The target is the HigA-family addiction module antidote protein from Candidatus Tokpelaia sp.

Target sequence: MARRIVPNYHPGEVLQARYLFPAGLSAYALARKLHVSPSRIERIIAGRLPVTIDTALRLARFFDMDPHYWLQLQQDFDLSRISISMQTILAEIRPLNYS

Starting antibody Fv, numbered sequentially along each chain: VH: EVQLLESGGGLVQPGGSLRLSCAASGFDSDFPQDMWVRQAPGKGLEWVSSINPGGGKTFYADTVKGRFTISRDNSKNTLYLQMNSLRAEDTAVYYCARYFWVLGRLFGYWGQGTLVTVSS VL: QSALTQPASVSGSPGQSITISCTGTSSDIEENGSVSWYQQHPGKAPKLMIYDVHKRASGVSNRFSGSKSGNTASLTISGLQAEDEADYYCSSQAGFLTWVFGTGTKVTVL

Every structure and binding outcome here is a computed prediction, and none comes from an experiment.

If light-chain histidine 54 is swapped to valine, predicted binding stays about the same. Neither side chain at this CDR-L2 position keeps a contact with the target, so trading a polar ring for a small hydrophobic group probably has little to act on. The starting design remains the parent, the best design so far and the base for the next step.

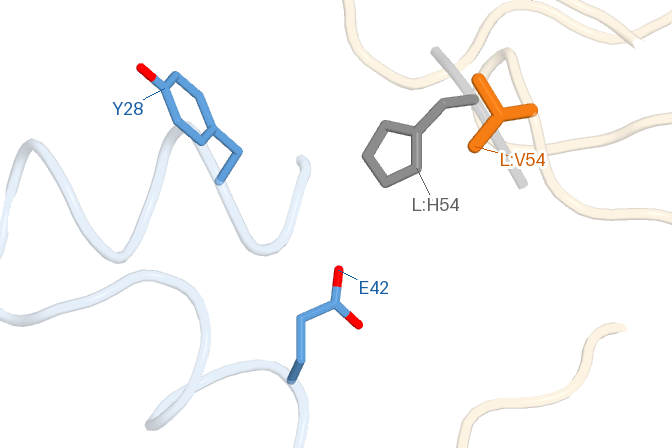
Light-chain histidine 54 to valine, with the old side chain in gray, the new one in orange and target Tyr28 and Glu42 in blue. Throughout, dashed lines are the polar contacts of just the one model drawn; the text goes by what most predictions agree on, which may be fewer bonds.

Changing heavy-chain arginine 98 to histidine seems to hurt predicted binding badly. Arg98 has no lasting contact with the target, yet the variant cannot be placed on it with confidence. Contacts do not explain this, though histidine may disturb the base of CDR-H3. The swap is dropped.

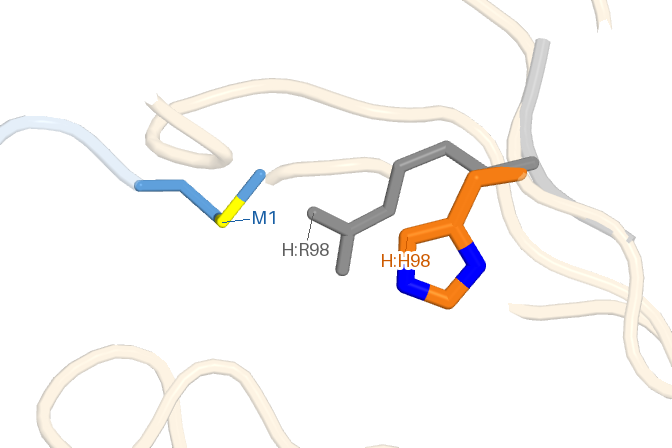
Heavy-chain arginine 98 to histidine, laid onto the parent's pose, with target Met1.

Given heavy-chain serine 29 to tyrosine and phenylalanine 31 to arginine, plus light-chain serine 34 to proline and aspartate 52 to tyrosine, the variant is expected to fall far short of the parent. No reliable complex emerges, and all four swaps are discarded. In the parent, heavy-chain Phe31 in CDR-H1 rests against target Tyr9, Ala17 and Arg18, while the other three residues make glancing contact at most. A positive charge beside target Arg18 could be costly, but so could a rigid proline in CDR-L1.

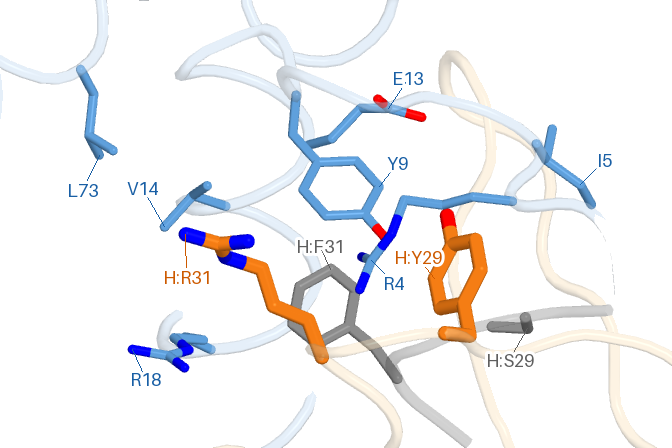
Heavy-chain phenylalanine 31 to arginine and serine 29 to tyrosine, with target residues including Tyr9 and Arg18.

Computationally, the binder carrying heavy-chain glycine 104 to glutamate binds far less favorably than the parent. This CDR-H3 glycine makes a backbone-to-backbone hydrogen bond with target Ile45, whereas the variant finds no convincing position. Glycine may allow a close approach or a loop shape that glutamate cannot, and it stays.

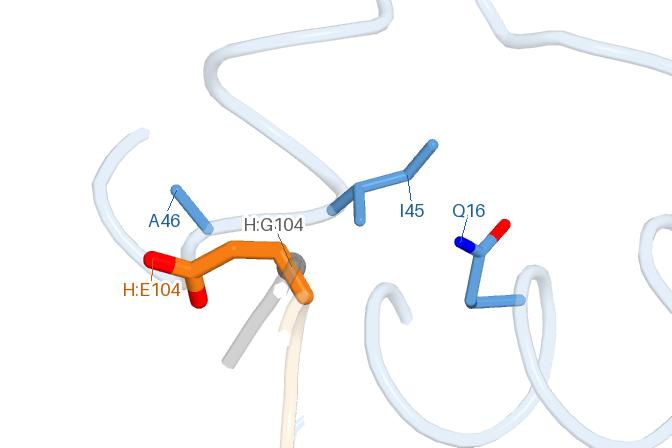
Heavy-chain glycine 104 to glutamate, with target Gln16, Ile45 and Ala46.

If heavy-chain tryptophan 101 to phenylalanine and light-chain glutamate 30 to glycine are introduced together, predicted binding improves. The smaller CDR-H3 ring keeps target Gln16 and Phe21 but gives up Ala17, and light-chain position 30 has no stable contact either way. Elsewhere, heavy-chain Leu106 reaches target Phe21, light-chain Glu31 forms a salt bridge with target Arg32, and light-chain Asn32 meets target Ala29, while light-chain Phe96 loses target Ala23. The loops appear to resettle, though neither swap can take sole credit. This variant becomes the parent.

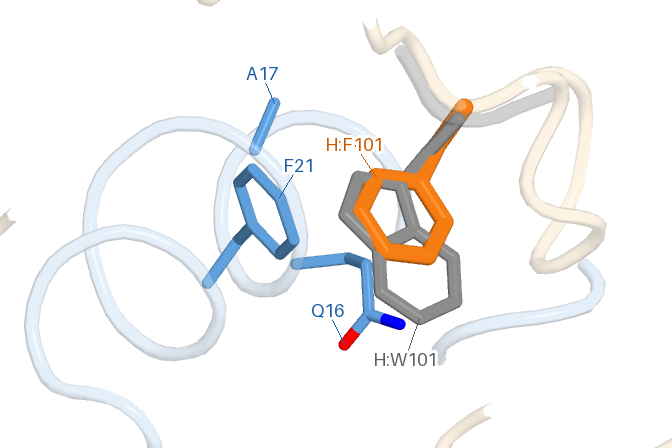
Heavy-chain tryptophan 101 to phenylalanine, with target Gln16, Ala17 and Phe21.

Changing heavy-chain phenylalanine 31 to leucine, along with light-chain glutamate 31 to arginine, asparagine 32 to tyrosine and phenylalanine 96 to isoleucine, seems to hurt modelled binding severely. All four original residues touch the target, and the variant yields no trustworthy complex. Reversing the charge that pairs with target Arg32 is one plausible cause, and removing two aromatic rings is another. The parent is kept.

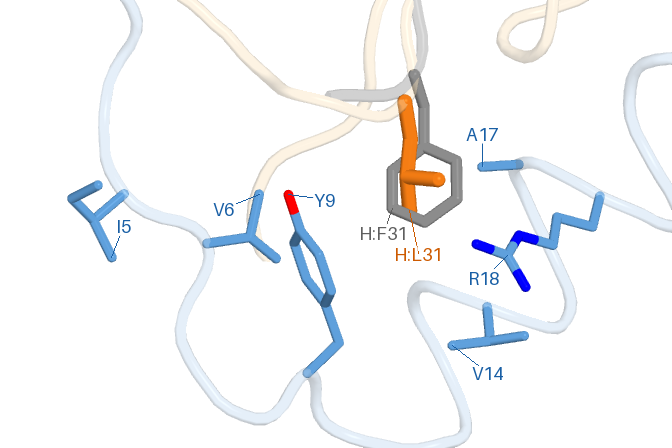
Heavy-chain phenylalanine 31 to leucine, with target residues including Tyr9, Ala17 and Arg18.

Given heavy-chain glycine 54 to valine, glycine 55 to glutamate and tyrosine 99 to phenylalanine, plus light-chain glycine 33 to aspartate, the variant is expected to surpass the parent. Light-chain Gly33 in CDR-L1 only grazes target Gly24, but aspartate, a good hydrogen-bond acceptor, bonds to target Ser26. Light-chain Ser34 gains a hydrogen bond to the target's Gly24 backbone, and light-chain Phe96 recovers target Ala23.

On the heavy chain, Phe99 still lies against target Phe21, Val54 brushes target Arg18, and Glu55 has no consistent partner. The contacts with target Arg32 and Ala29 disappear, as does the backbone hydrogen bond from heavy-chain Leu103 to target Glu13. The new CDR-L1 bonds may outweigh these losses, but no swap is isolated. All four pass into the new parent.

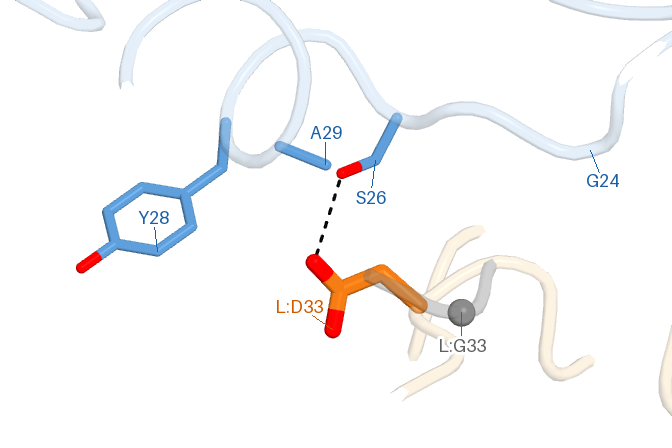
Light-chain glycine 33 to aspartate, with target Gly24, Ser26, Tyr28 and Ala29.

Computationally, the binder carrying light-chain glutamine 93 to asparagine binds less favorably than the parent. Gln93 in CDR-L3 hydrogen-bonds to the target backbone at both Phe21 and Pro22. Asparagine, one carbon shorter, keeps only the first bond, and light-chain Phe96 also slips off target Pro22 and Ala23. The amide apparently needs the reach of glutamine, which is retained.

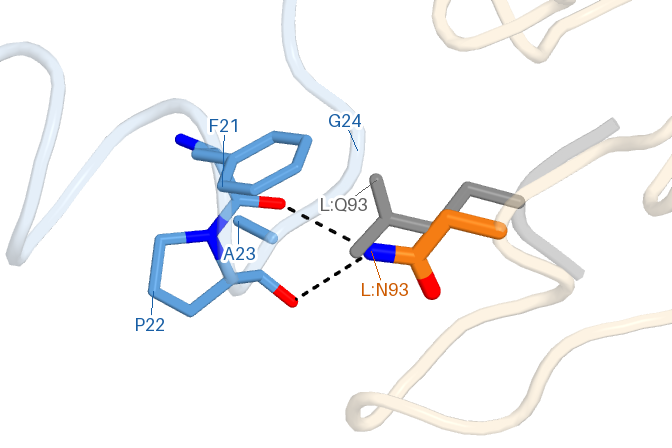
Light-chain glutamine 93 to asparagine, with target Phe21 through Gly24.

If heavy-chain phenylalanine 31 to leucine and light-chain phenylalanine 96 to isoleucine are introduced, predicted binding weakens. The leucine holds target Ala17 and Arg18 but loses Tyr9, and the isoleucine only skims target Pro22 and Ala23. Added backbone hydrogen bonds from heavy-chain Asp30 and Leu103 do not make up the difference. A broad ring probably fits better at one or both sites, and both phenylalanines stay.

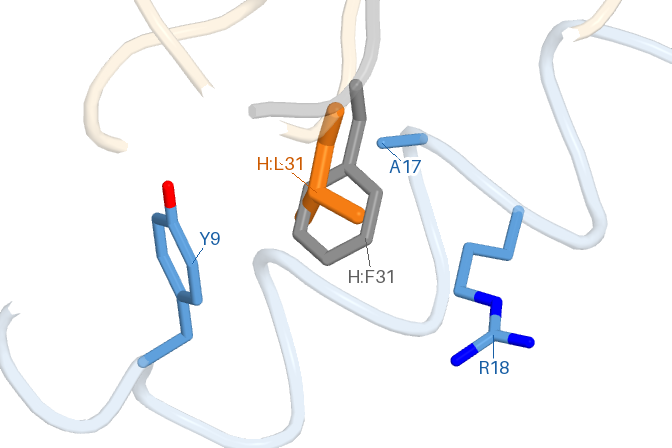
Heavy-chain phenylalanine 31 to leucine, with target Tyr9, Ala17 and Arg18.

The heavy-chain serine 29 to tyrosine swap seems to do little for predicted binding. Unlike serine, this CDR-H1 tyrosine reaches target Tyr9, and heavy-chain Leu103 regains its bond to target Glu13. Extra contacts do not always bring a gain, and the parent is unchanged.

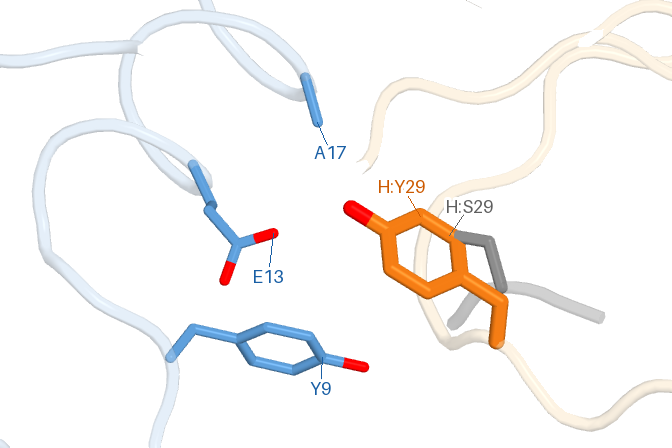
Heavy-chain serine 29 to tyrosine, with target Tyr9, Glu13 and Ala17.

Given heavy-chain glycine 56 to leucine and light-chain glutamine 93 to asparagine, the variant is expected to fall short of the parent. The heavy-chain site, in CDR-H2, engages the target with neither residue. Asparagine again misses the backbone of target Pro22, and light-chain Phe96 again loses that proline, which points to the shorter amide as the likely cause. Neither swap is kept.

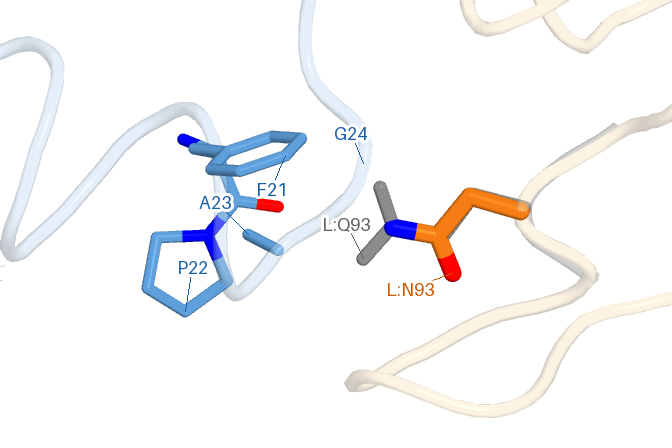
Light-chain glutamine 93 to asparagine, with target Phe21, Pro22, Ala23 and Gly24.

Computationally, the binder carrying heavy-chain lysine 57 to serine and light-chain aspartate 28 to asparagine compares unfavorably with the parent. These CDR-H2 and CDR-L1 positions have no lasting target contact before or after, and light-chain Gln93 even gains a hydrogen bond to the target's Gly24 backbone. The contacts leave the decline unexplained, and the parent stands.

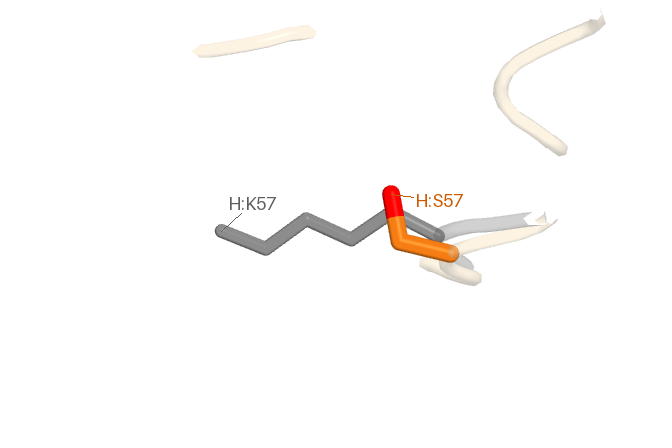
Heavy-chain lysine 57 to serine, with no target residue near enough to draw.

If heavy-chain glutamine 33 is swapped to valine, predicted binding improves. Both residues at this CDR-H1 position touch target Phe21, but a compact hydrophobic side chain probably suits that ring better than a polar amide. The bond from heavy-chain Leu103 to target Glu13 returns too, although it also appears in variants that do not improve. The valine variant becomes the parent.

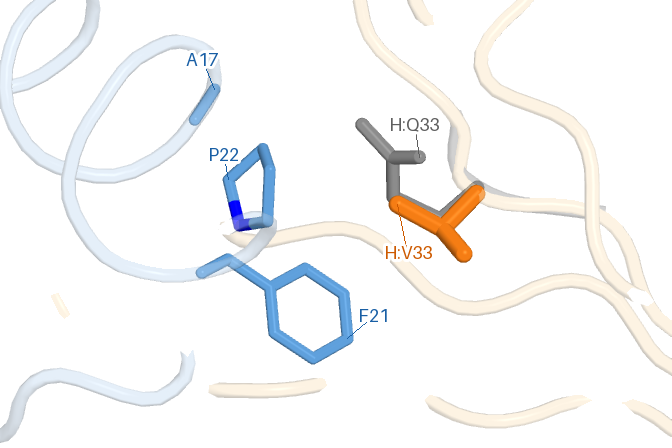
Heavy-chain glutamine 33 to valine, with target Ala17, Phe21 and Pro22.

Changing heavy-chain phenylalanine 31 to leucine and light-chain asparagine 32 to tyrosine seems to hurt predicted binding. Here leucine keeps the ring's partners and adds target Val14, while tyrosine settles on target Ala23 and Gly24, where asparagine only brushes the glycine. However, light-chain Ser34 loses its hydrogen bond to target Gly24, heavy-chain Leu103 stops packing against target Glu13, and heavy-chain Asp30 switches to a backbone bond with target Tyr9. The new packing may come at its neighbors' expense, and both swaps are dropped.

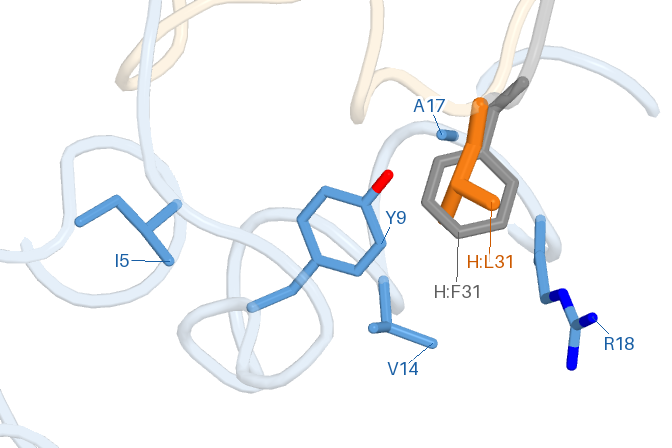
Heavy-chain phenylalanine 31 to leucine, with target Ile5, Tyr9, Val14, Ala17 and Arg18.

Given heavy-chain aspartate 30 to glycine, arginine 98 to leucine, phenylalanine 99 to alanine and leucine 103 to phenylalanine, the variant is expected to trail the parent. Glycine forfeits the aspartate's hydrogen bond and packing with target Tyr9, and alanine still meets target Phe21 but offers less surface. Heavy-chain Phe103 adds target Gly47 while losing the backbone bond to target Glu13, and heavy-chain position 98 stays out of contact. Any of these swaps could contribute, and none is carried forward.

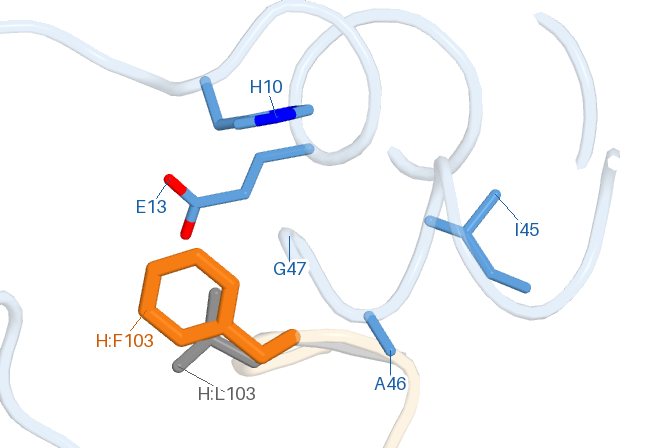
Heavy-chain leucine 103 to phenylalanine, with target residues including Glu13, Ala46 and Gly47.

Computationally, the binder carrying heavy-chain serine 29 to leucine, valine 54 to tyrosine, phenylalanine 101 to tyrosine and valine 102 to isoleucine binds comparably to the parent. Heavy-chain Tyr54 makes fuller contact with target Arg18, heavy-chain Tyr101 keeps target Gln16 and Phe21, and the other two gain nothing. These sites appear tolerant, unless opposing effects cancel. The parent is retained.

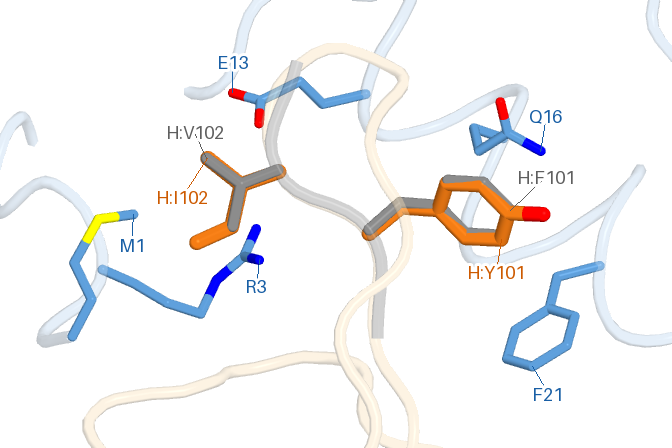
Heavy-chain phenylalanine 101 to tyrosine and valine 102 to isoleucine, with target residues including Glu13, Gln16 and Phe21.

The best design overall therefore carries heavy-chain Val33, Val54, Glu55, Phe99 and Phe101 with light-chain Gly30 and Asp33. It is predicted to bind far better than the start, with moderate confidence in its modelled interface.

Final sequence: VH: EVQLLESGGGLVQPGGSLRLSCAASGFDSDFPVDMWVRQAPGKGLEWVSSINPVEGKTFYADTVKGRFTISRDNSKNTLYLQMNSLRAEDTAVYYCARFFFVLGRLFGYWGQGTLVTVSS VL: QSALTQPASVSGSPGQSITISCTGTSSDIGENDSVSWYQQHPGKAPKLMIYDVHKRASGVSNRFSGSKSGNTASLTISGLQAEDEADYYCSSQAGFLTWVFGTGTKVTVL

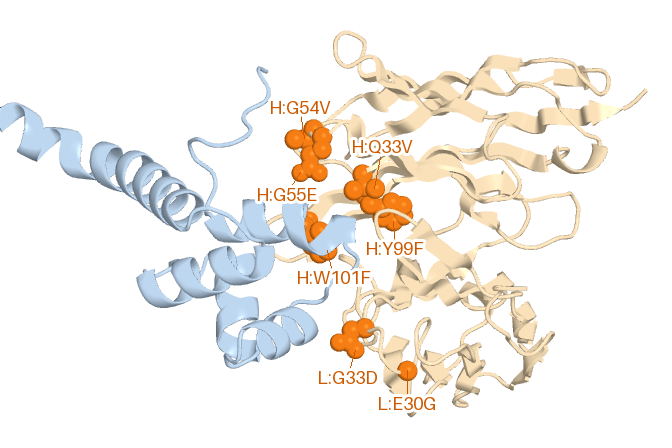
The final complex, with the target in pale blue, the binder in pale orange and side chains that differ from the start as orange spheres.

The predictions favor a hydrophobic enclosure for target Phe21, built from heavy-chain Val33, Phe99, Phe101 and Leu106 and light-chain Trp99. They also favor phenylalanine at heavy-chain 31, against target Tyr9, Ala17 and Arg18, and at light-chain 96, against target Pro22 and Ala23, although neither is tested alone.

Target Phe21 through Ser26 calls for hydrogen bonds, supplied by light-chain Gln93, Ser34, Asp33 and the Leu97 backbone. Heavy-chain Asp30 bonds to target Tyr9, and the backbones of heavy-chain Leu103 and Gly104 bond to target Glu13 and Ile45. In the final model, opposite charges pair heavy-chain Glu55 with target Arg18 and light-chain Lys55 with target Glu42.

The predictions disfavor a shorter amide at light-chain 93, glutamate at heavy-chain 104 and histidine at heavy-chain 98, and they give no reason to add bulk merely to gain contacts.